Scientist: The target is a bacterial DUF1127 domain-containing protein: MHIDVLDFAPAATRPAGAFARLRAAVARRVAERREYNRVYSELLKLDRREMDELGIGPADFDAIARGTYRR

The starting nanobody, numbered sequentially, is: EVQLVESGGGLVQPGRSLTLSCAASGFTYGPGLMGWYRQAPGKQRELVAAILAGVTFYADSVKGRFTISRDNAKNSIYLQMNSLRPEDTALYYCARLELIGSDGARWYWGQGTQVTVSS

The two are predicted to dock like this:
Amino acid sequence: MHIDVLDFAPAATRPAGAFARLRAAVARRVAERREYNRVYSELLKLDRREMDELGIGPADFDAIARGTYRR
Amino acid sequence: EVQLVESGGGLVQPGRSLTLSCAASGFTYGPGLMGWYRQAPGKQRELVAAILAGVTFYADSVKGRFTISRDNAKNSIYLQMNSLRPEDTALYYCARLELIGSDGARWYWGQGTQVTVSS
């Protein structure tokens, strides 16, 4: 019956919707980790002069790669 | 091959504003370290502003007047230059650090766009 109480709740879509949301969350987490690694790799290629020009040192790399760096 | 094309330079009066643009193409990695350098006659090339992963860096001489930004959809960076002074006169270069292979990196440079601030 399309009108009963069970039809008002999107119960039939909850497991699929929750699964899709979990997949999206995992994909987002993987993308964030890849971006972190990419940024960190670029920072590791900087020499001392380049780091001095940016006003940073190795202790700053983690914060920069996480996007939380403030100067 | 990475290609950097600057635009937006010109002759302006002191106190006015100018926006520089740099379009990047040909790189195989996501947004990398990009920035603006400048070289005035008789001086060494110096960093003006840089951006990496949403973090911005500025030379002390331009803080509060210049703003770097990035538009990932257009693969471009911009330099908004406000309150221009004669000492900002220089050839402005866009630069990008590109990772090459597993262990290498290379800086790429545009050809530059001239900014002249004069009465």
């Amino acid at each position: 019956m399309h009108i009963d109480v069970l039809d008002f709740a999107p119960a039939a879509t909850r497991p699929a919707g929750a699964f899709a949301r979990l997949r999206a969350a995992v994909a987002r987490r993987v993308a964030e980790r890849r971006e972190y690694n990419r940024v960190y790799s670029e920072l590791l290629k900087l020499d001392r002069r380049e780091m001095d020009e940016l006003g940073i040192g190795p202790a700053d790399f983690d914060a920069i790669a996480r996007g939380t760096y403030r100067r | 091959e990475v290609q950097l094309v600057e635009s937006g330079g010109g002759l302006v009066q002191p106190g006015r504003s100018l926006t520089l643009s740099c379009a990047a193409s040909g790189f195989t990695y996501g947004p990398g370290l990009m920035g603006w350098y400048r070289q005035a006659p008789g001086k060494q090339r110096e960093l003006v502003a840089a951006i990496l992963a949403g973090v911005t860096f500025y030379a002390d001489s331009v803080k509060g007047r210049f703003t770097i930004s990035r538009d990932n959809a257009k693969n471009s960076i911009y330099l908004q230059m406000n309150s221009l002074r004669p000492e900002d006169t220089a050839l402005y270069y866009c630069a990008r650090l590109e990772l090459i292979g597993s262990d290498g990196a290379r800086w790429y440079w545009g050809q530059g766009t001239q900014v002249t601030v004069s009465s």

All structures and binding effects here are computed predictions, not measurements.

The first mutant changes the binder's F to D at position 57, R to W at 96 and W to Q at 107. F57 rests on target L54 and I56, R96 has no steady partner, and W107 hydrogen-bonds to target E50. What is the expected outcome?

Colleague: Probably diminished binding, with no reliable pose. Putting a charge against a hydrophobic patch may hurt, but the three effects can't be separated.

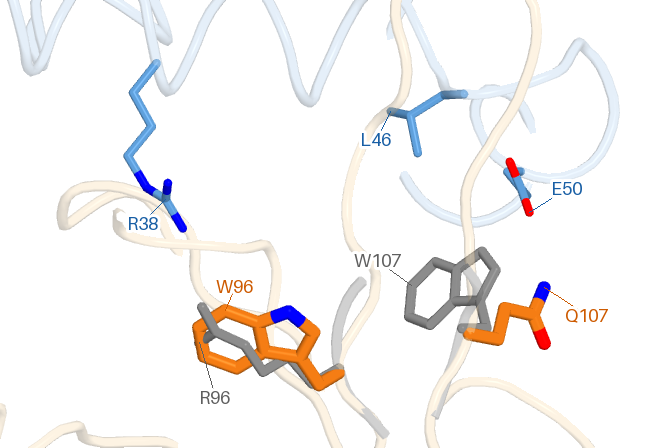
W to Q at 107 and R to W at 96, laid onto the earlier pose, with old side chains gray, new ones orange, and target R38, L46 and E50 blue. Here and below, any dashes link polar atoms that lie close in one sampled model; some don't hold up in repeat predictions, and the text doesn't count them.

Scientist: Evaluate A to H at position 53 in CDR2, where alanine touches target V39: better, worse or equivalent?

Colleague: A worse binder, as modelled. Its placement is uncertain, and histidine may be too bulky beside that helix.

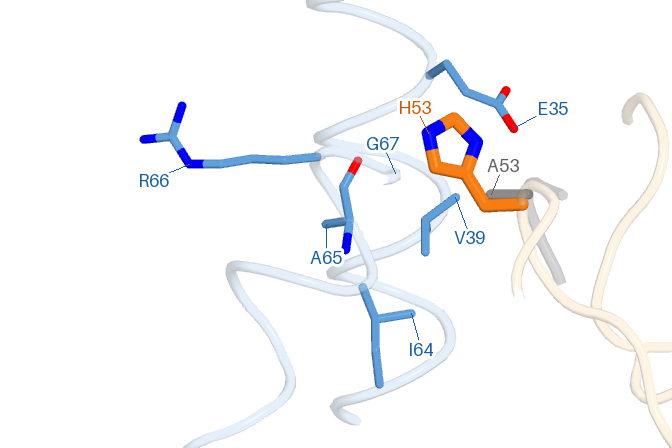
A to H at 53, near target E35, V39 and I64.

Scientist: Classify the effect on binding of G to I at position 32 in CDR1. The glycine grazes target R38 and E42.

Colleague: Predicted to decrease. No dependable pose emerges, so contacts don't explain why.

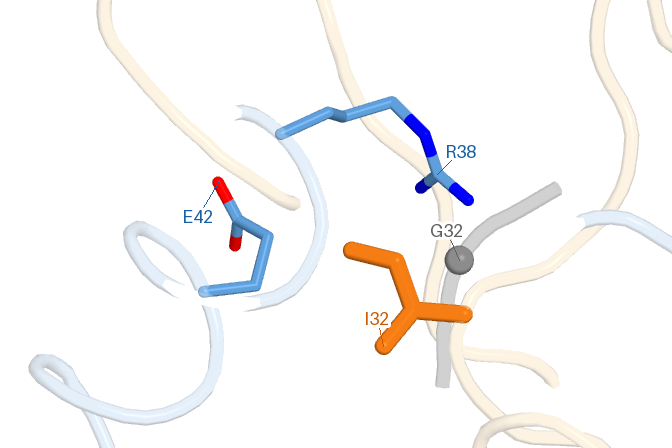
G to I at 32, with target R38 and E42.

Scientist: Take A to G at position 53, next to target V39, plus W to T at 107, next to target E50. Does this retain, exceed or fall short of the starting design's binding?

Colleague: It is predicted to fall short, without a settled pose. Both substitutions remove contact surface, and either could be responsible.

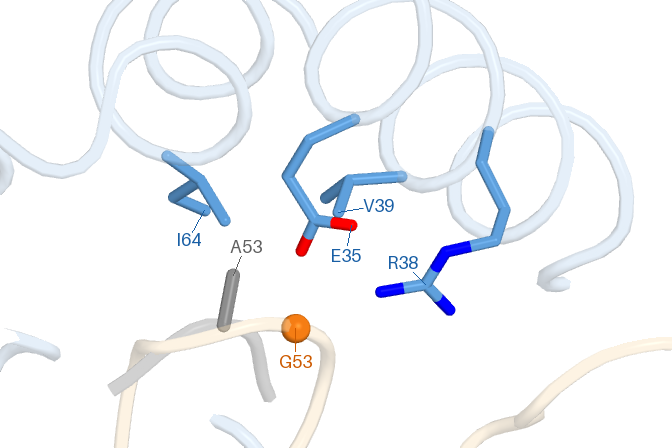
A to G at 53, near target R38, V39 and I64.

Scientist: What do you expect from R to F at position 96 alone, a CDR3 site with no steady target contact?

Colleague: Probably diminished binding. The complex is uncertain and contacts offer no explanation, though arginine might support the loop's shape.

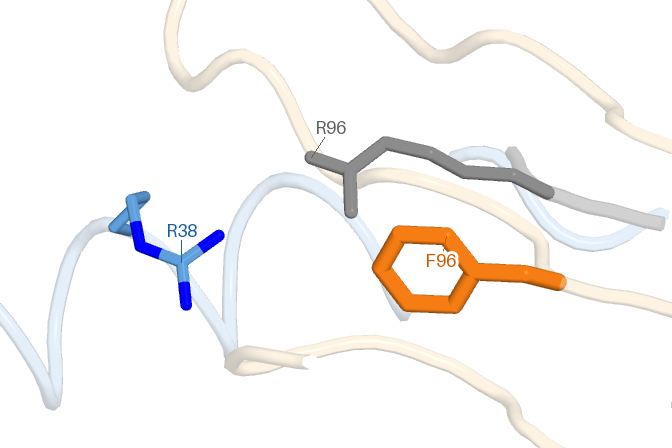
R to F at 96, with target R38.

Scientist: Is A to I at position 53, again beside target V39, better, worse or equivalent?

Colleague: Worse in the prediction, with no clear docking. Histidine and isoleucine both lose here, suggesting limited room. The starting sequence remains the best design so far.

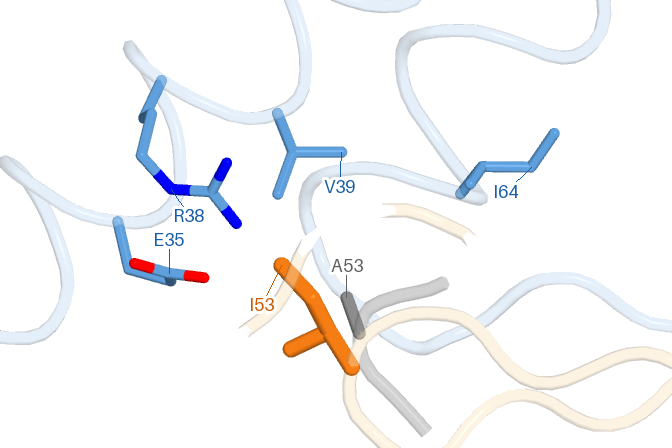
A to I at 53, near target E35, V39 and I64.

Scientist: Classify V to Y at position 55 in CDR2, with L to K at 97 and G to S at 104 in CDR3. On the target, V55 touches Y69, L97 skims E42 and L46, and G104 skims K45.

Colleague: Predicted binding is greatly increased, making this the best design so far. Y55 lies against target I64, G67, Y69 and R71, and hydrogen-bonds to the loop backbone at G67, T68 and Y69. K97 forms a salt bridge with target E50 and a hydrogen bond to the K45 backbone, while S104 stays peripheral. Binder L33 gains target L54, and some contacts with target R38, V39 and S41 disappear. Tyrosine and lysine plausibly supply polar anchors that valine and leucine cannot, though neither is isolated here.

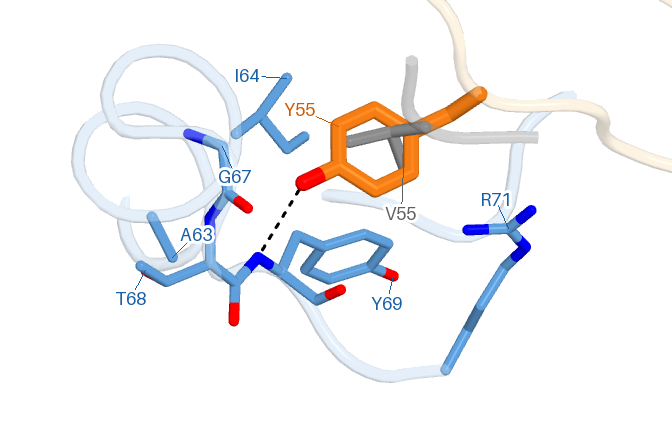
V to Y at 55, with target I64, G67, T68, Y69 and R71.

Scientist: From that design, change G to A at position 32, Y to S at 55 and W to T at 107. G32 brushes target E42, Y55 holds that loop, and W107 bonds to target E50. Is binding retained, exceeded or reduced?

Colleague: It is predicted to fall far short, with no trustworthy pose. Serine keeps a hydroxyl but lacks tyrosine's reach and ring, which may be part of the cost.

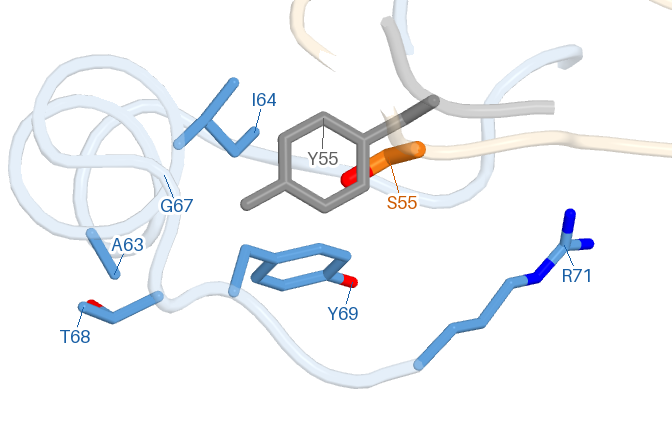
Y to S at 55, with target I64, G67, T68 and Y69.

Scientist: What is expected of L to R at position 33 with F to W at 57? Both old residues touch target L54, and F57 also meets I56.

Colleague: Probably much diminished binding, and no definite pose. This hydrophobic patch may reject the charge, the larger ring, or both.

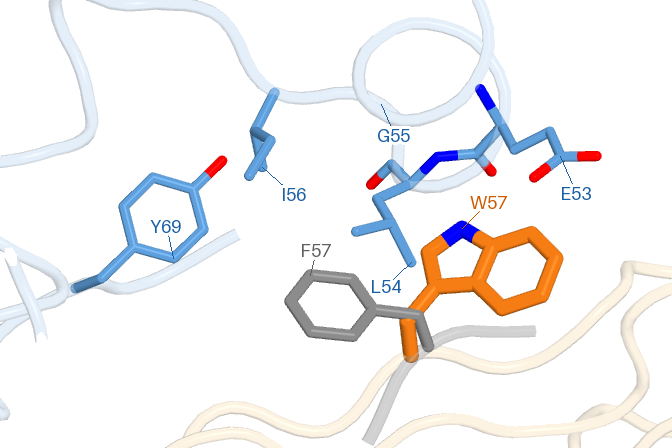
F to W at 57, near target L54, I56 and Y69.

Scientist: Evaluate L to A at position 99, where the CDR3 leucine leans on target K45.

Colleague: About equivalent, as computed, so leucine stays. Alanine still reaches K45, and binder A105 now meets it too, perhaps making up for the lost bulk.

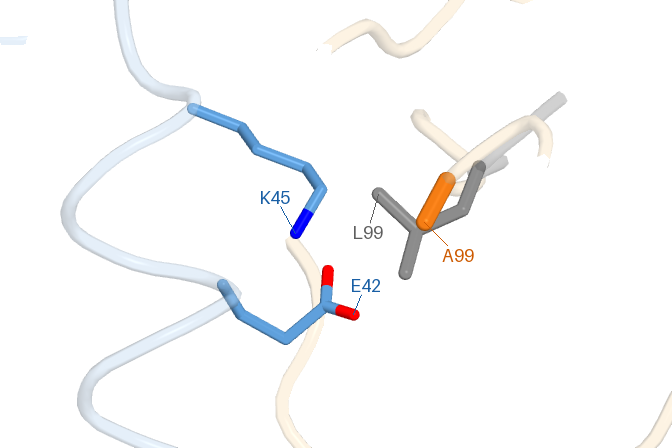
L to A at 99, with target E42 and K45.

Scientist: Classify T to Y at position 56, F to M at 57 and K to I at 97. On the target, T56 hydrogen-bonds to R71, F57 covers L54 and I56, and K97 engages E50 and the K45 backbone.

Colleague: Sharply decreased in the prediction, with no reliable placement. Isoleucine cannot make lysine's salt bridge, though the CDR2 substitutions may also contribute.

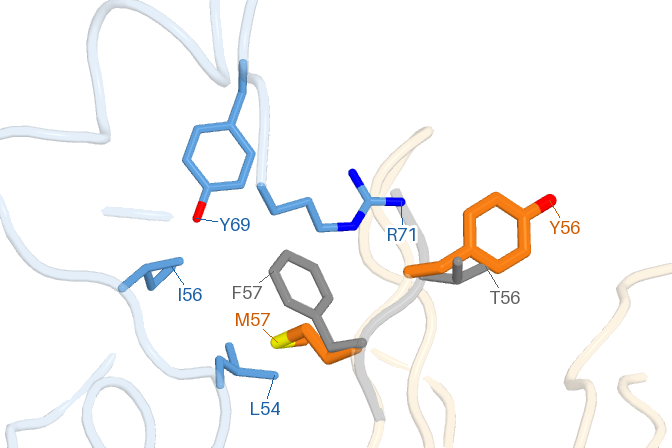
F to M at 57 and T to Y at 56, laid onto the earlier pose, with target L54, I56, Y69 and R71.

Scientist: How does L to W at position 33 with A to I at 50 compare with the best design so far? L33 sits against target L54, which A50 only just reaches.

Colleague: It is expected to fall far short. No convincing complex forms, perhaps because two enlarged side chains crowd the same spot.

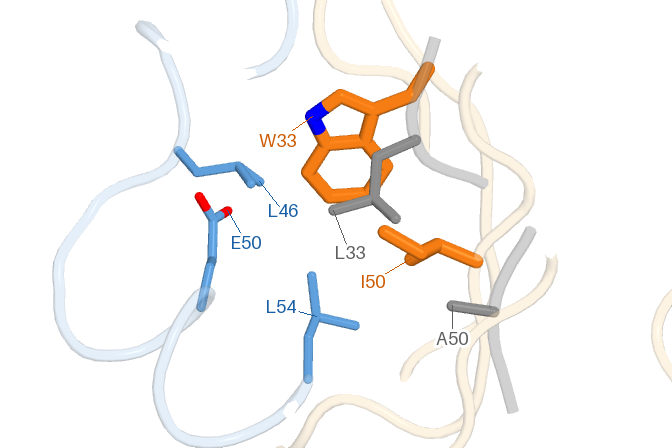
L to W at 33 and A to I at 50, with target L46, E50 and L54.

Scientist: What should follow from P to H at position 31, L to V at 52 and L to P at 99? On the target, P31 grazes R38 and E42, L52 touches L43, and L99 touches K45.

Colleague: Probably diminished binding. H31 meets target R38, V52 contacts L54 instead of L43, and P99 touches E42 and K45. The binder's G32 backbone also bonds to E42. Losing L43 or stiffening CDR3 may outweigh those gains.

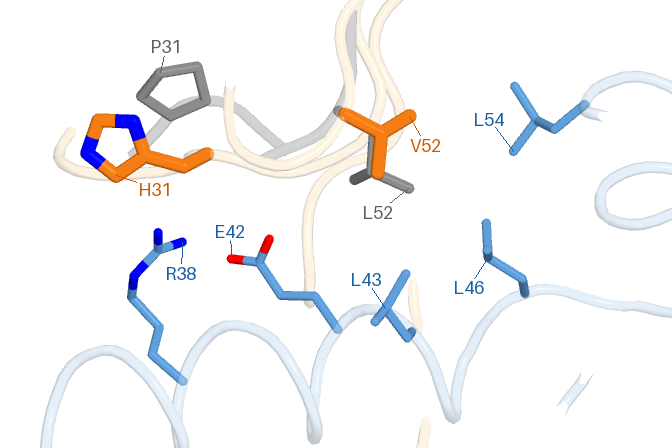
L to V at 52 and P to H at 31, with target R38, E42, L43 and L54.

Scientist: Evaluate G to I at position 32 on the current design, where glycine lightly touches only target E42.

Colleague: A better binder by prediction, and now the best design so far. I32 rests against target E42 and K45, probably along their hydrocarbon stems, while binder A53 leaves V39. The same substitution loses on the starting design, so the changes at 55, 97 and 104 may shift the interface enough to accommodate it.

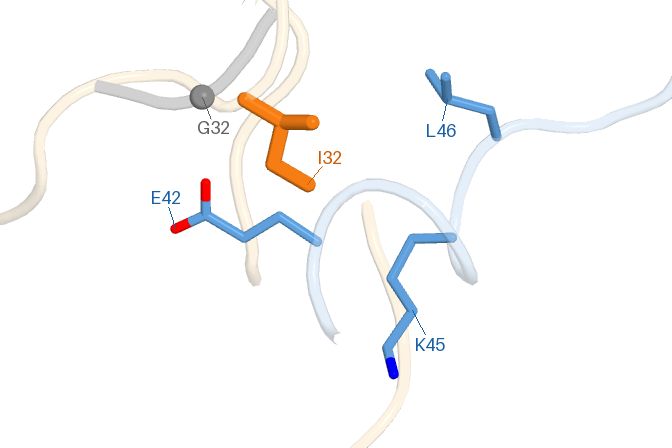
G to I at 32, with target E42, K45 and L46.

Scientist: Classify I to L at position 32 with Y to V at 55. I32 has those contacts, and Y55 holds target I64 and the G67 to Y69 loop.

Colleague: Modelled binding is greatly decreased. L32 keeps only target E42, V55 hardly reaches I64 and Y69, and binder L33 loses L54. The vanished hydrogen bonds to the loop probably matter, though position 32 may share the blame.

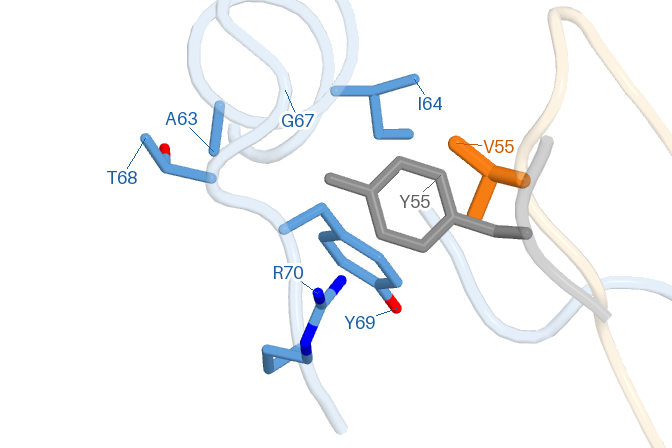
Y to V at 55, with target I64, G67, T68 and Y69.

Scientist: Does S to P at position 102, a CDR3 site without a steady partner, retain, exceed or fall short?

Colleague: It roughly retains predicted binding and isn't carried forward. Proline merely brushes target K45, so this site seems peripheral.

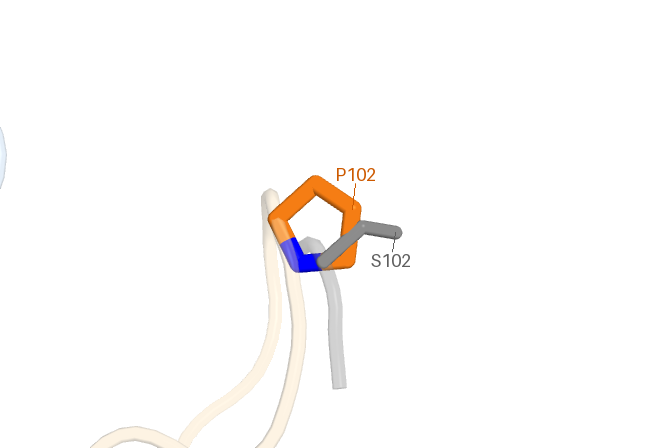
S to P at 102, with no target residue close enough to draw.

Scientist: What is expected from F to I at position 57, Y to H at 58 and A to G at 105? F57 now spans target L54, I56, Y69 and R71, binder Y58 has no steady contact, and A105 skims target K45.

Colleague: Probably much diminished binding. I57 keeps only L54, and H58 and G105 have no lasting partners. Binder L99 gains target E42 and a backbone hydrogen bond to K45, but I32 loses K45. The likeliest cost is the missing ring, which bridges two stretches of the target.

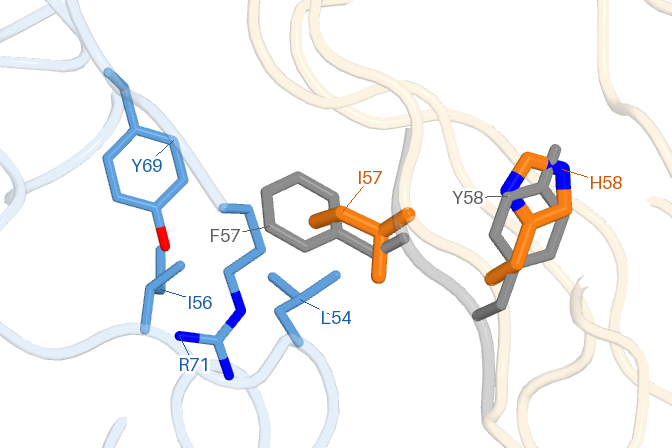
F to I at 57 and Y to H at 58, with target L54, I56, Y69 and R71.

Scientist: Evaluate M to T at position 34 with W to T at 107. M34 in CDR1 makes no consistent contact, while W107 lies against target E50 and hydrogen-bonds to it.

Colleague: A better binder, as predicted, and both substitutions are kept. T34 has no steady partner and T107 only grazes E50, but binder L33 gains target L46 and E50, and A105 settles against K45. Less bulk may let these neighbors sit closer. Earlier mutants containing T107 lose, each with other substitutions, so neither threonine can take sole credit.

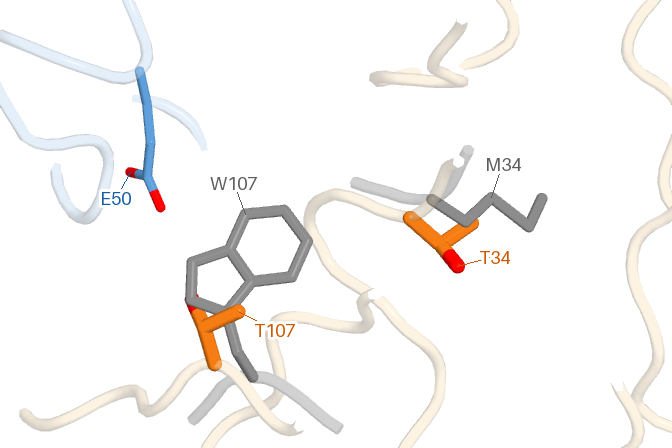
W to T at 107 and M to T at 34, with target E50.

Scientist: Classify K to F at position 97, where lysine pairs with target E50 and bonds to the K45 backbone.

Colleague: Predicted binding is greatly decreased, with no credible pose. This single substitution suggests that the site needs lysine's charged tip, consistent with the poorer designs carrying leucine or isoleucine there.

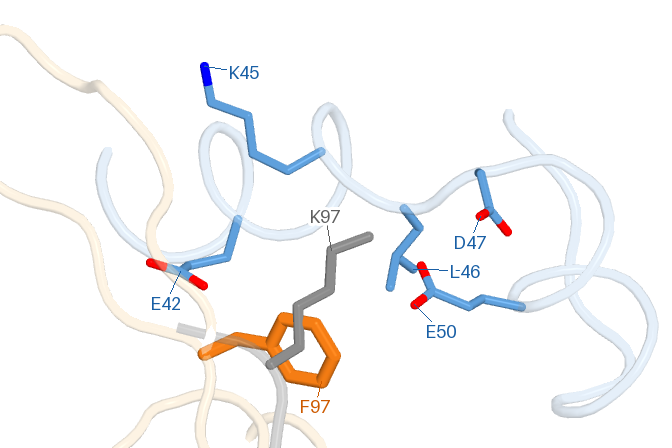
K to F at 97, with target K45, L46, D47 and E50.

Scientist: Which design is best overall?

Colleague: The one carrying I32, T34, Y55, K97, S104 and T107. Its interface is confidently modelled, and it is predicted to bind far better than the start: EVQLVESGGGLVQPGRSLTLSCAASGFTYGPILTGWYRQAPGKQRELVAAILAGYTFYADSVKGRFTISRDNAKNSIYLQMNSLRPEDTALYYCARKELIGSDSARTYWGQGTQVTVSS

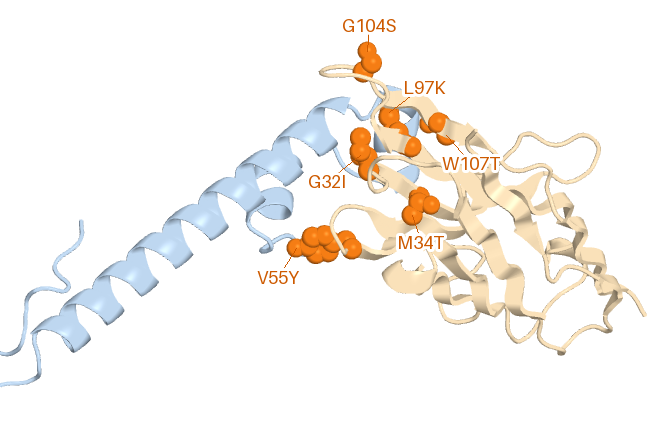
The final complex, with target pale blue, binder pale orange, and side chains that differ from the start as orange spheres.

Scientist: What does this target want from a binder?

Colleague: The predictions favor two polar anchors: tyrosine at 55, reaching the backbone of target G67 and Y69, and lysine at 97, pairing with target E50 and the K45 backbone. They also favor closely fitted hydrophobic side chains, with binder F57 across target L54, I56, Y69 and R71, L33 on L46, E50 and L54, and L52 on L43 and L46. Framework Y37 and L47 meet target E53.

With the anchors present, they favor isoleucine at 32 against target E42 and K45, and the threonine pair at 34 and 107. Alanine at 99 and proline at 102 are tolerated. They disfavor bulk at 53, aromatics at 96 and hydrophobic residues at 97. Judging only from combined substitutions, they also disfavor shrinking Y55, replacing F57, or putting charge or bulk at 33.